The target is a putative quinol monooxygenase from Actinomycetes.

Target sequence: MSNNTDVVVVATLIPRAGKEAALEEALRAAVRGAHQEHGCRRYALHRTIRGGEGLVVIEHWDSADALAAHGKGEPFTSLAAQFEDLLAEPLRATVLASLPEGDPTLGRL

Starting nanobody (VHH), numbered sequentially along the chain: QVQLVESGGGLVQPGRSLRLSCAASGYDFGAFYMAWYRQAPGKQRELVASIIWGDVTQYADSVKGRFTISRDNGKNTVYLQMNSLKPEDTAVYYCNVDSQDYWGQGTQVTVSS

Computed backbone of the complex, before any changes:
Amino acid sequence: MSNNTDVVVVATLIPRAGKEAALEEALRAAVRGAHQEHGCRRYALHRTIRGGEGLVVIEHWDSADALAAHGKGEPFTSLAAQFEDLLAEPLRATVLASLPEGDPTLGRL
Amino acid sequence: QVQLVESGGGLVQPGRSLRLSCAASGYDFGAFYMAWYRQAPGKQRELVASIIWGDVTQYADSVKGRFTISRDNGKNTVYLQMNSLKPEDTAVYYCNVDSQDYWGQGTQVTVSS
Repeated sequence: MSNNTDVVVVATLIPRAGKEAALEEALRAAVRGAHQEHGCRRYALHRTIRGGEGLVVIEHWDSADALAAHGKGEPFTSLAAQFEDLLAEPLRATVLASLPEGDPTLGRL
Repeated sequence: QVQLVESGGGLVQPGRSLRLSCAASGYDFGAFYMAWYRQAPGKQRELVASIIWGDVTQYADSVKGRFTISRDNGKNTVYLQMNSLKPEDTAVYYCNVDSQDYWGQGTQVTVSS
């Protein structure tokens, strides 16, 4: 299936010193909330172990509209309300279009 | 092809204000992540402010309370209102959309007494 409207987001969150556990807890709540949102294909939390720092969320949404709705939804807005307290720097996000190739499962998210 | 044009910089005294603009062309203004960065001489480019999915805004600690990021979807423009400017804000300011590797020439802000 050609689906050039789906979007992937890689978000990196750097906690303030002493706020590491609190940030992880806030993100786990956002994960659980995001999974209930229409159009969410994936919202998965990761810890950096090499080659970077912080926590990383890899997201996959049905469409740009679904991502936009997520940005106004309670899971994200509740998380974002904590950013000033929890983050050492502003959240960084990269928004990606899929370039499917090969096996229809292995070559895309 | 996306093009980003920053403007609004200049030479101002400490304590004054400037408003930066970034006009995007060749891009659907449905961008989900828009940001302002700055680069002072001899330093790495740093993220200053971002606006995510409409109205969620974030700021570097060094500018919090002084700078405000906003966007105007009708004009394909993102803004940075910079109040209470300090000499350490001196830098070339760049905008960015969706973390793409497209950068304009930037706009110089110089804060000097």

All structures and changes in binding described here are computed predictions, not measurements.

## S99K

S99, in the binder's CDR3, hydrogen-bonds to the backbone of target A93 and rests against T94, both in a strand. With lysine there, the variant underperforms in silico. It cannot be placed on the target with confidence, so its contacts are unknown. A long, charged side chain may be hard to accommodate so close to the strand, especially with target R92 nearby.

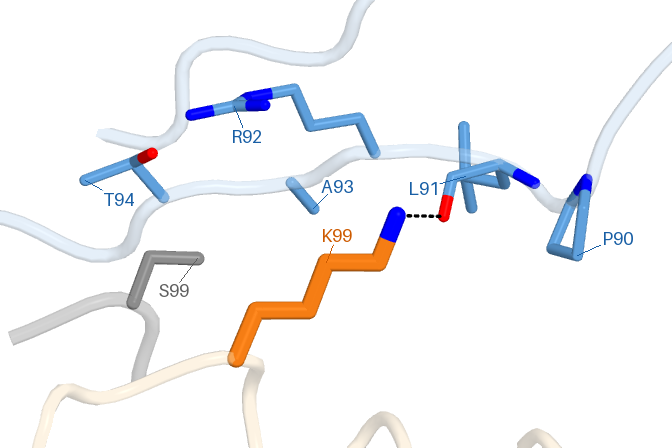
S99K beside target P90, L91, R92, A93 and T94, with the old side chain in gray, the new one in orange and target residues in blue. These views use one predicted model apiece and draw its polar contacts as dashes; some don't hold up in repeat predictions, and the text doesn't count them.

## S50M

The serine at CDR2 position 50 only grazes target loop residues P90 and L91. The predicted effect of methionine is negative, and no reliable binding mode emerges. The space beside this loop may be too tight or too polar for a long hydrophobic side chain.

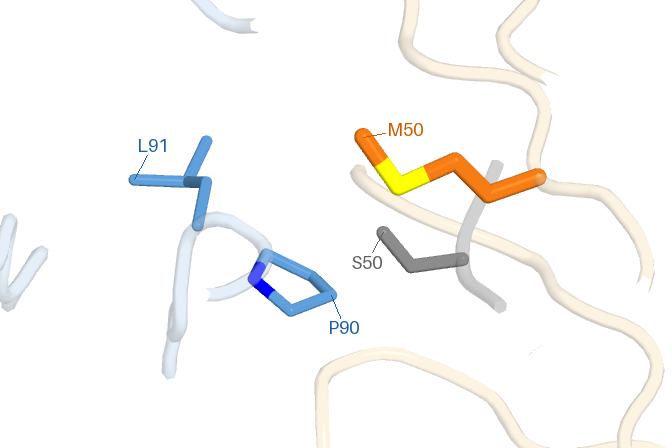
S50M next to target P90 and L91.

## Q58F/S99R

Q58 in CDR2 lies against target F83, P90 and L91 and hydrogen-bonds to the L91 backbone, while S99 contacts A93 and T94. The double variant comes out behind in the prediction, with an uncertain position on the target. Phenylalanine lacks glutamine's hydrogen-bonding amide, and arginine resembles the lysine already tried at 99. Either substitution could be responsible.

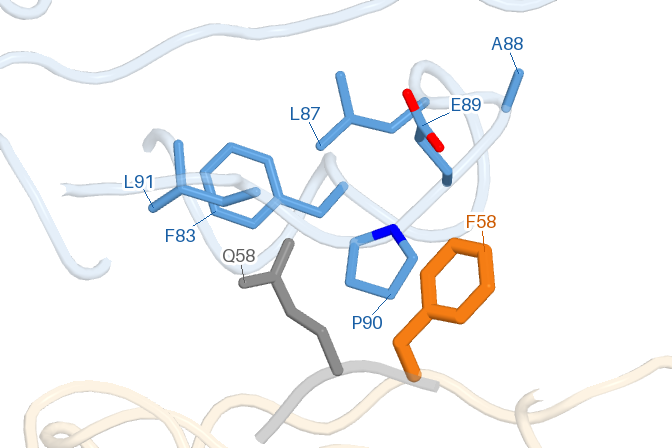
Q58F with target F83, L87, A88, E89, P90 and L91.

## G30D/D98N

G30 in CDR1 has no consistent contact with the target, and D98 in CDR3 sits against target V95. This variant is expected to be a much stronger binder and becomes the parent.

D30 brushes target M1 and A64, and N98 keeps the contact with V95. Elsewhere, binder W53 reaches target A93, and binder D55 forms a salt bridge with target K72. Replacing a flexible glycine could steady CDR1, and removing a charge beside a valine could also help, but this variant cannot separate the two effects.

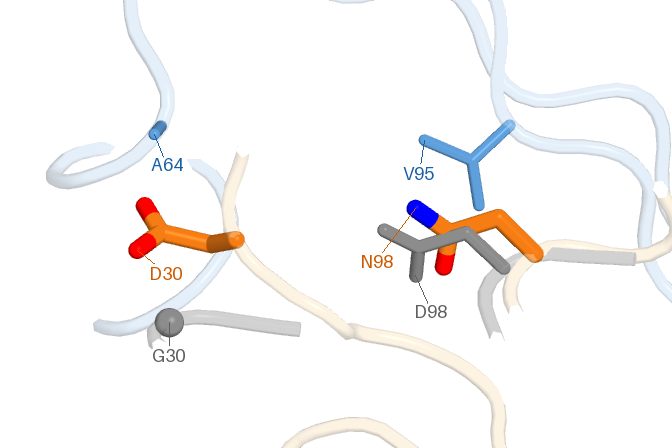
G30D and D98N with target A64 and V95.

## F32E/Y33F

Both substitutions are in CDR1. In the parent, F32 covers target helix residues A64, L67 and A68 as well as V95, and Y33 leans on R92 and A93. The calculation strongly disfavors the pair.

E32 retains only L67, and F33 just skims L91 and A93. Binder W53 also loses target V9 and A93, and binder V56 loses F83. A carboxylate is a poor match for the hydrophobic patch that F32 covers, although the missing tyrosine hydroxyl may contribute too.

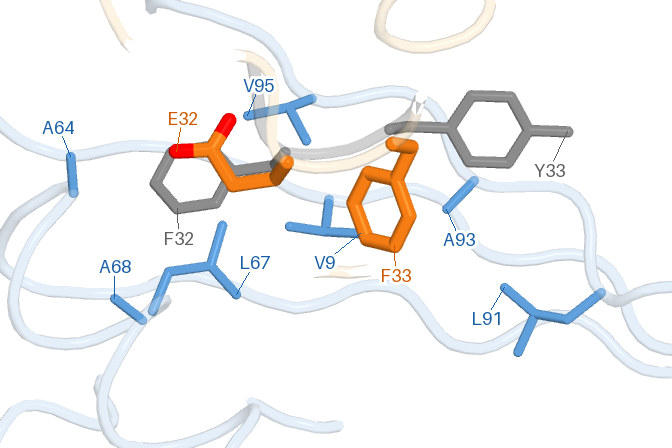
F32E and Y33F among target V9, A64, L67, A68, L91, A93 and V95.

## N98M

The parent's N98 is in contact with target V95. Methionine at this position falls far behind in the prediction and yields no trustworthy model of the complex. A hydrophobic neighbor on the target evidently does not guarantee that a hydrophobic substitution will fit. The compact, polar asparagine may help shape CDR3 in a way methionine cannot.

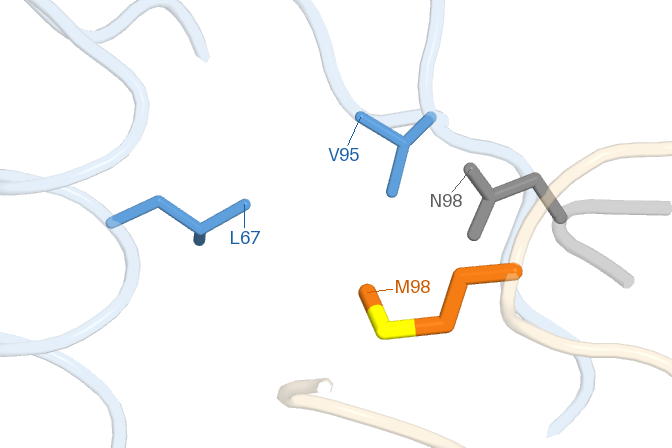
N98M near target L67 and V95.

## S99G

Glycine removes the side chain of S99, the residue that bonds to the backbone of target A93 and touches T94. The predicted effect is large and positive, and S99G is carried forward along with G30D/D98N.

G99 itself makes only faint contact with A93 and T94, and the new interactions appear around it. Binder N98 forms a backbone-to-backbone hydrogen bond with target V95, binder Y33 bonds to the L91 backbone, and framework Y37 bonds to target R92. Glycine's small size and flexibility probably let CDR3 settle against the strand, which would also account for the poor showing of lysine.

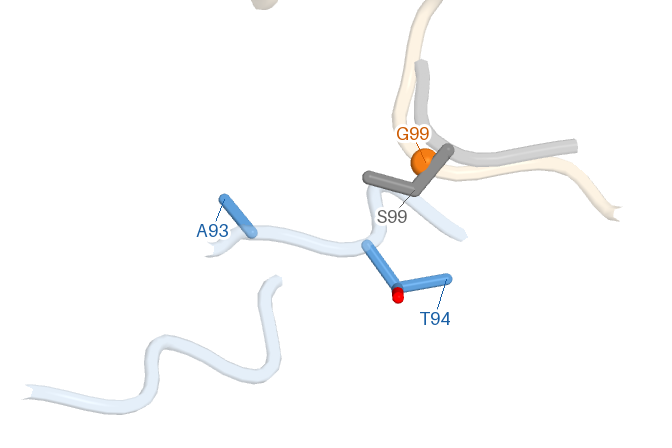
S99G beside target A93 and T94.

## Q100L

Q100 in CDR3 makes a hydrogen bond to the backbone of target V95. The leucine variant is expected to be a weaker binder than the parent. L100 has no persistent target contact, so the likely cost is a lost hydrogen bond with no hydrophobic packing in return.

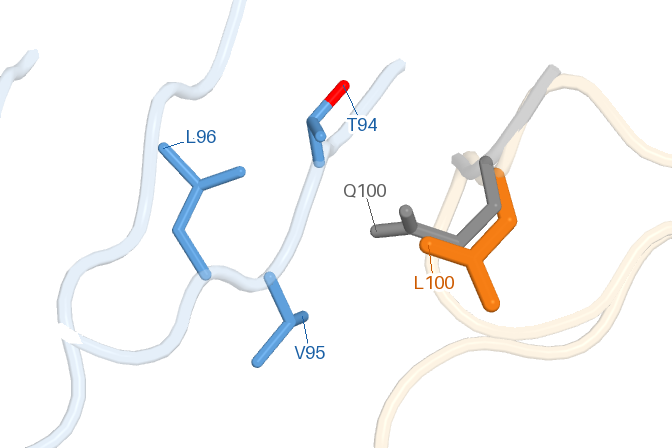
Q100L with target T94, V95 and L96.

## N98D

This substitution restores the starting aspartate at 98, where asparagine now both touches target V95 and pairs with its backbone. The prediction is essentially unchanged, and the parent keeps N98.

D98 preserves both interactions. Other contacts shuffle: binder F32 trades target A64 and A68 for G71, W53 trades V9 for A68, and Y33 picks up L91. Charge at 98 seems to matter little. That points to G30D as the likelier source of the earlier joint gain, though this comparison is made with G99 present.

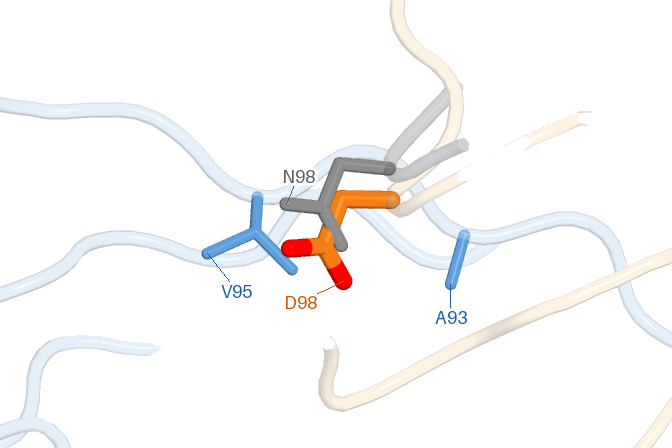
N98D near target A93 and V95.

## S50N

Asparagine replaces S50, which is still only in marginal contact with target P90 and L91. The variant outperforms the parent in silico and takes its place.

N50 hydrogen-bonds to the backbone of L91. Binder Y33 gains side-chain packing with L91, while Q58 gives up its own but keeps its hydrogen bond. The amide appears just long enough to reach a backbone group that serine misses, and it supplies polar chemistry that methionine lacks.

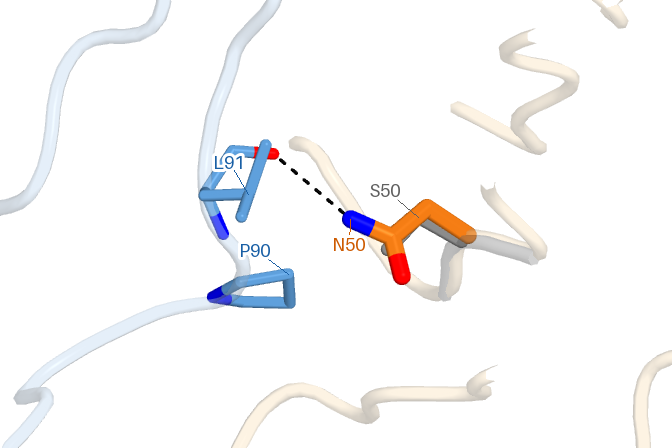
S50N next to target P90 and L91.

## G54D

G54 in CDR2 lightly touches target helix residue G71. With aspartate here, the nanobody is expected to be a much weaker binder.

D54 finds no stable partner, and the interface shifts. Binder F32 loses target A64 and A68, and W53 exchanges V9 for A68. Binder F29 reaches A64 and G99 pairs with the backbone of A93, but these additions do not make up the difference. The CDR2 turn may need glycine's backbone freedom, or may have no room for a side chain when seated near the helix.

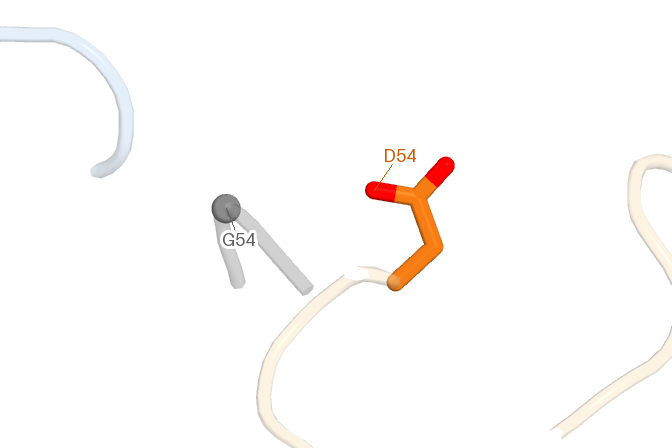
G54D, with the old binder laid onto the new pose and no target residue close enough to be drawn.

## V56P

V56 in CDR2 nestles against a hydrophobic helical surface formed by target F76, A80 and F83. Proline underperforms by a wide margin in silico, and the placement of the nanobody becomes unreliable. Although it is also small and nonpolar, proline restricts the backbone and has no amide hydrogen, so it may distort the loop that presents this residue.

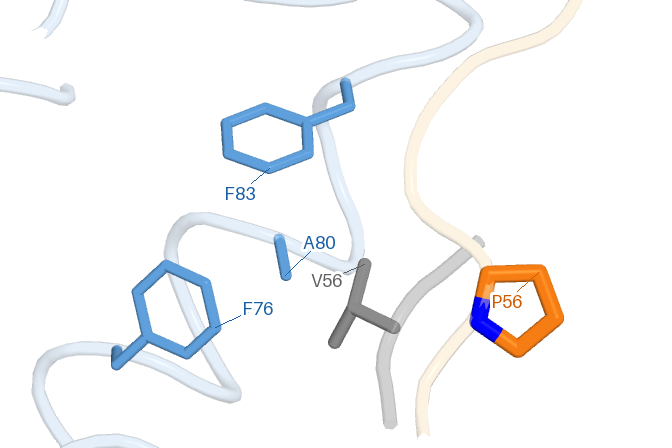
V56P, with the variant laid onto the earlier design's pose near target F76, A80 and F83.

## N98V

Valine takes the place of N98, which contacts target V95 and shares a backbone hydrogen bond with it. The predicted effect is strongly negative, and no well-defined complex is obtained. Valine is close to asparagine in size, so bulk alone is an unlikely explanation. Taken with the methionine and aspartate variants, this suggests that the position needs a short polar side chain.

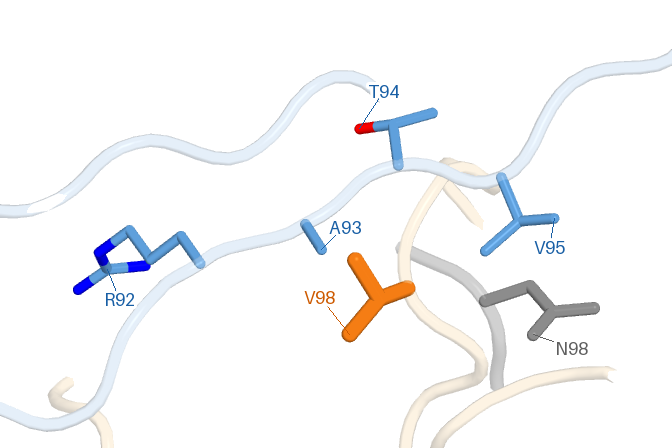
N98V, with the variant laid onto the earlier design's pose near target R92, A93, T94 and V95.

## N50W

The parent's N50 is hydrogen-bonded to the backbone of target L91. Tryptophan is heavily disfavored by the calculation, which gives no dependable binding mode. The indole is probably too large for a site that suits asparagine and already fares poorly with methionine.

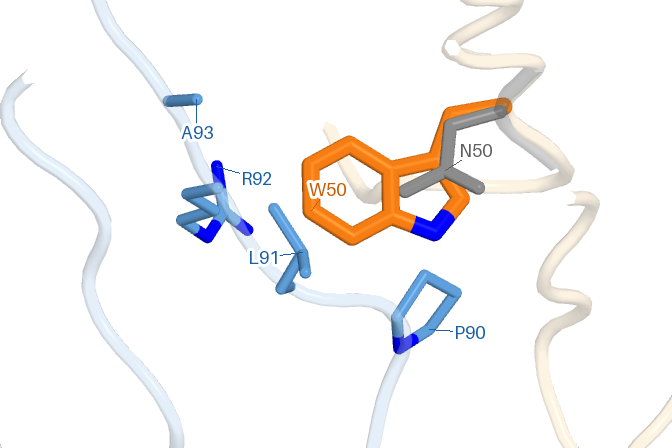
N50W, with the variant laid onto the earlier design's pose near target P90, L91, R92 and A93.

## I52V

I52 in CDR2 touches target F76 and L91, and valine shortens it by one carbon. The variant comes out behind in the prediction. V52 still reaches both residues, but the neighboring binder W53 loses target A93. The extra carbon of isoleucine may fill the hydrophobic space more completely and help to position W53.

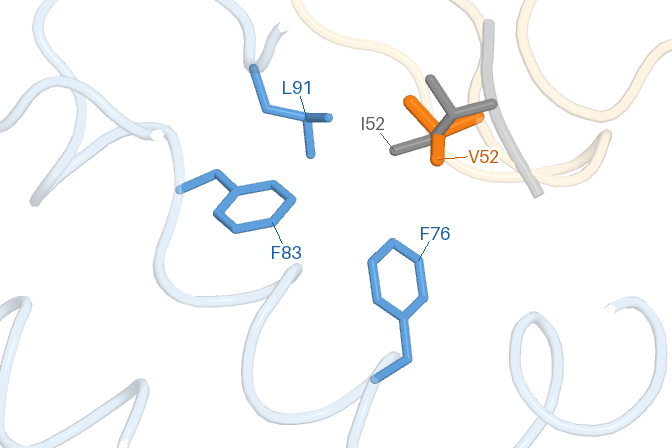
I52V with target F76, F83 and L91.

## Q58I

Here Q58, which lies against target F83 and P90 and bonds to the L91 backbone, is changed on its own. The isoleucine variant is expected to be a far weaker binder.

I58 contacts F83, P90 and L91 but cannot make the hydrogen bond. Binder Y33 loses its packing with L91, and W53 moves off V9 and L67 onto A68, while binder A60 gains P90. Despite the nonpolar surroundings, the amide's bond to the backbone seems to hold the interface in register. Phenylalanine in the earlier double variant lacks the same group.

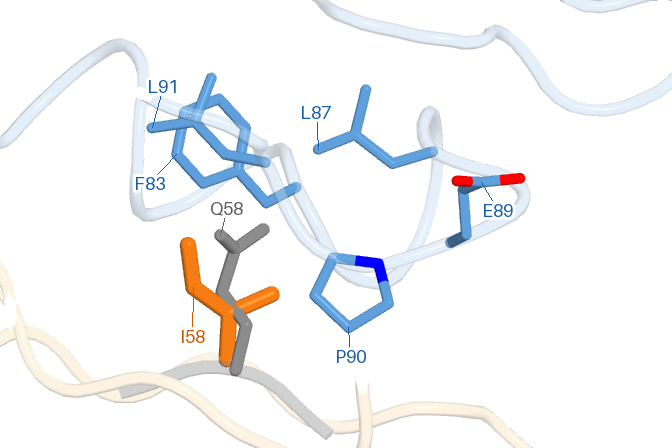
Q58I with target F83, L87, E89, P90 and L91.

## N98Y

Tyrosine puts an aromatic ring at N98, the binder residue that touches target V95 and pairs with its backbone. This variant trails the parent by a long way in silico.

Y98 keeps both interactions with V95, so the local contacts do not explain the result. The visible loss is at binder Y33, which no longer bonds to or packs against target L91. The large ring may disturb CDR1, consistent with a preference for short polar residues at 98.

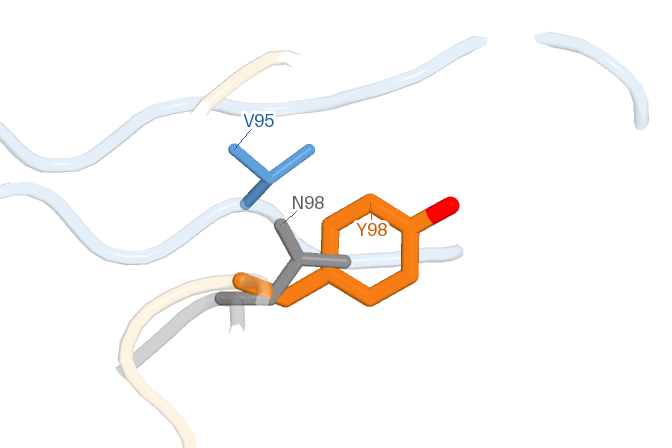
N98Y beside target V95.

## W53L

W53 in CDR2 spans target V9, L67, G71, F76 and A93. With leucine, the variant comes out about level in the prediction, and the parent is retained.

L53 holds on to L67, G71 and F76. Binder Y33 gains V9 and V95 but loses its hydrogen bond and packing with L91, and F32 loses V95. Leucine apparently covers the essential part of the patch, while Y33 takes up some of the surface left open.

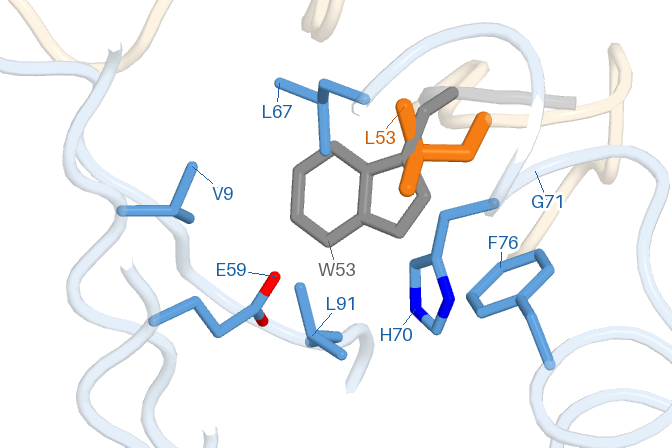
W53L among target V9, E59, L67, H70, G71, F76 and L91.

## Overall best design

The best design carries G30D/S50N/D98N/S99G. It is expected to be a much stronger binder than the starting nanobody, and its interface is modelled with confidence.

Final sequence: QVQLVESGGGLVQPGRSLRLSCAASGYDFDAFYMAWYRQAPGKQRELVANIIWGDVTQYADSVKGRFTISRDNGKNTVYLQMNSLKPEDTAVYYCNVNGQDYWGQGTQVTVSS

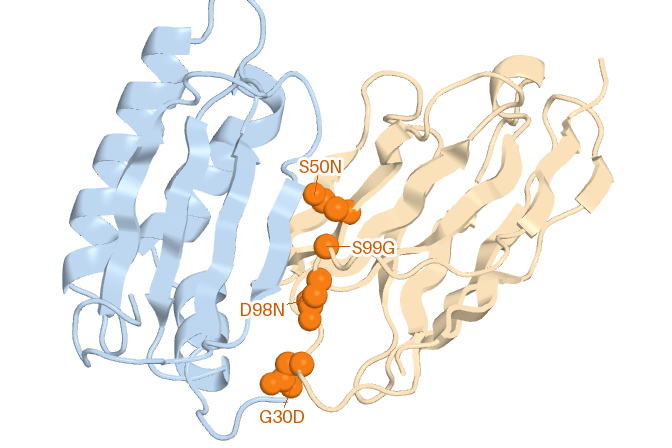
The whole final complex, with the target in pale blue, the binder in pale orange and the side chains that differ from the start as orange spheres.

## What the predictions favor

The target offers a hydrophobic, largely helical surface next to a loop and strand with accessible backbone. On the hydrophobic surface, the predictions favor nonpolar binder side chains: F32 against target A64, L67, A68 and V95, I52 against F76 and L91, and V56 against F76, A80 and F83. Isoleucine is preferred to valine at 52, whereas tryptophan and leucine do about equally well at 53.

Along target L91 to V95, the predictions favor hydrogen bonds to the backbone. Binder Y33, N50 and Q58 converge on L91, and N98 and Q100 engage V95. Amide side chains suit 50, 58 and 100, either asparagine or aspartate suits 98, and glycine at 99 appears to let CDR3 lie close to the strand. D30 is worth keeping, although its benefit is inferred and its light contacts do not explain it.

In the framework, binder L47 rests against target P90 and R92, binder D61 forms a salt bridge with target R16, and binder K64 forms one with target E84 while also sitting near the like-charged R16. None of these positions is tested by substitution.

The calculation disfavors hydrophobic or aromatic replacements at 50, 58, 98 and 100, even where the neighboring target side chains are nonpolar. It also argues against long basic residues at 99, aspartate in place of G54, proline at 56 and the F32E/Y33F pair.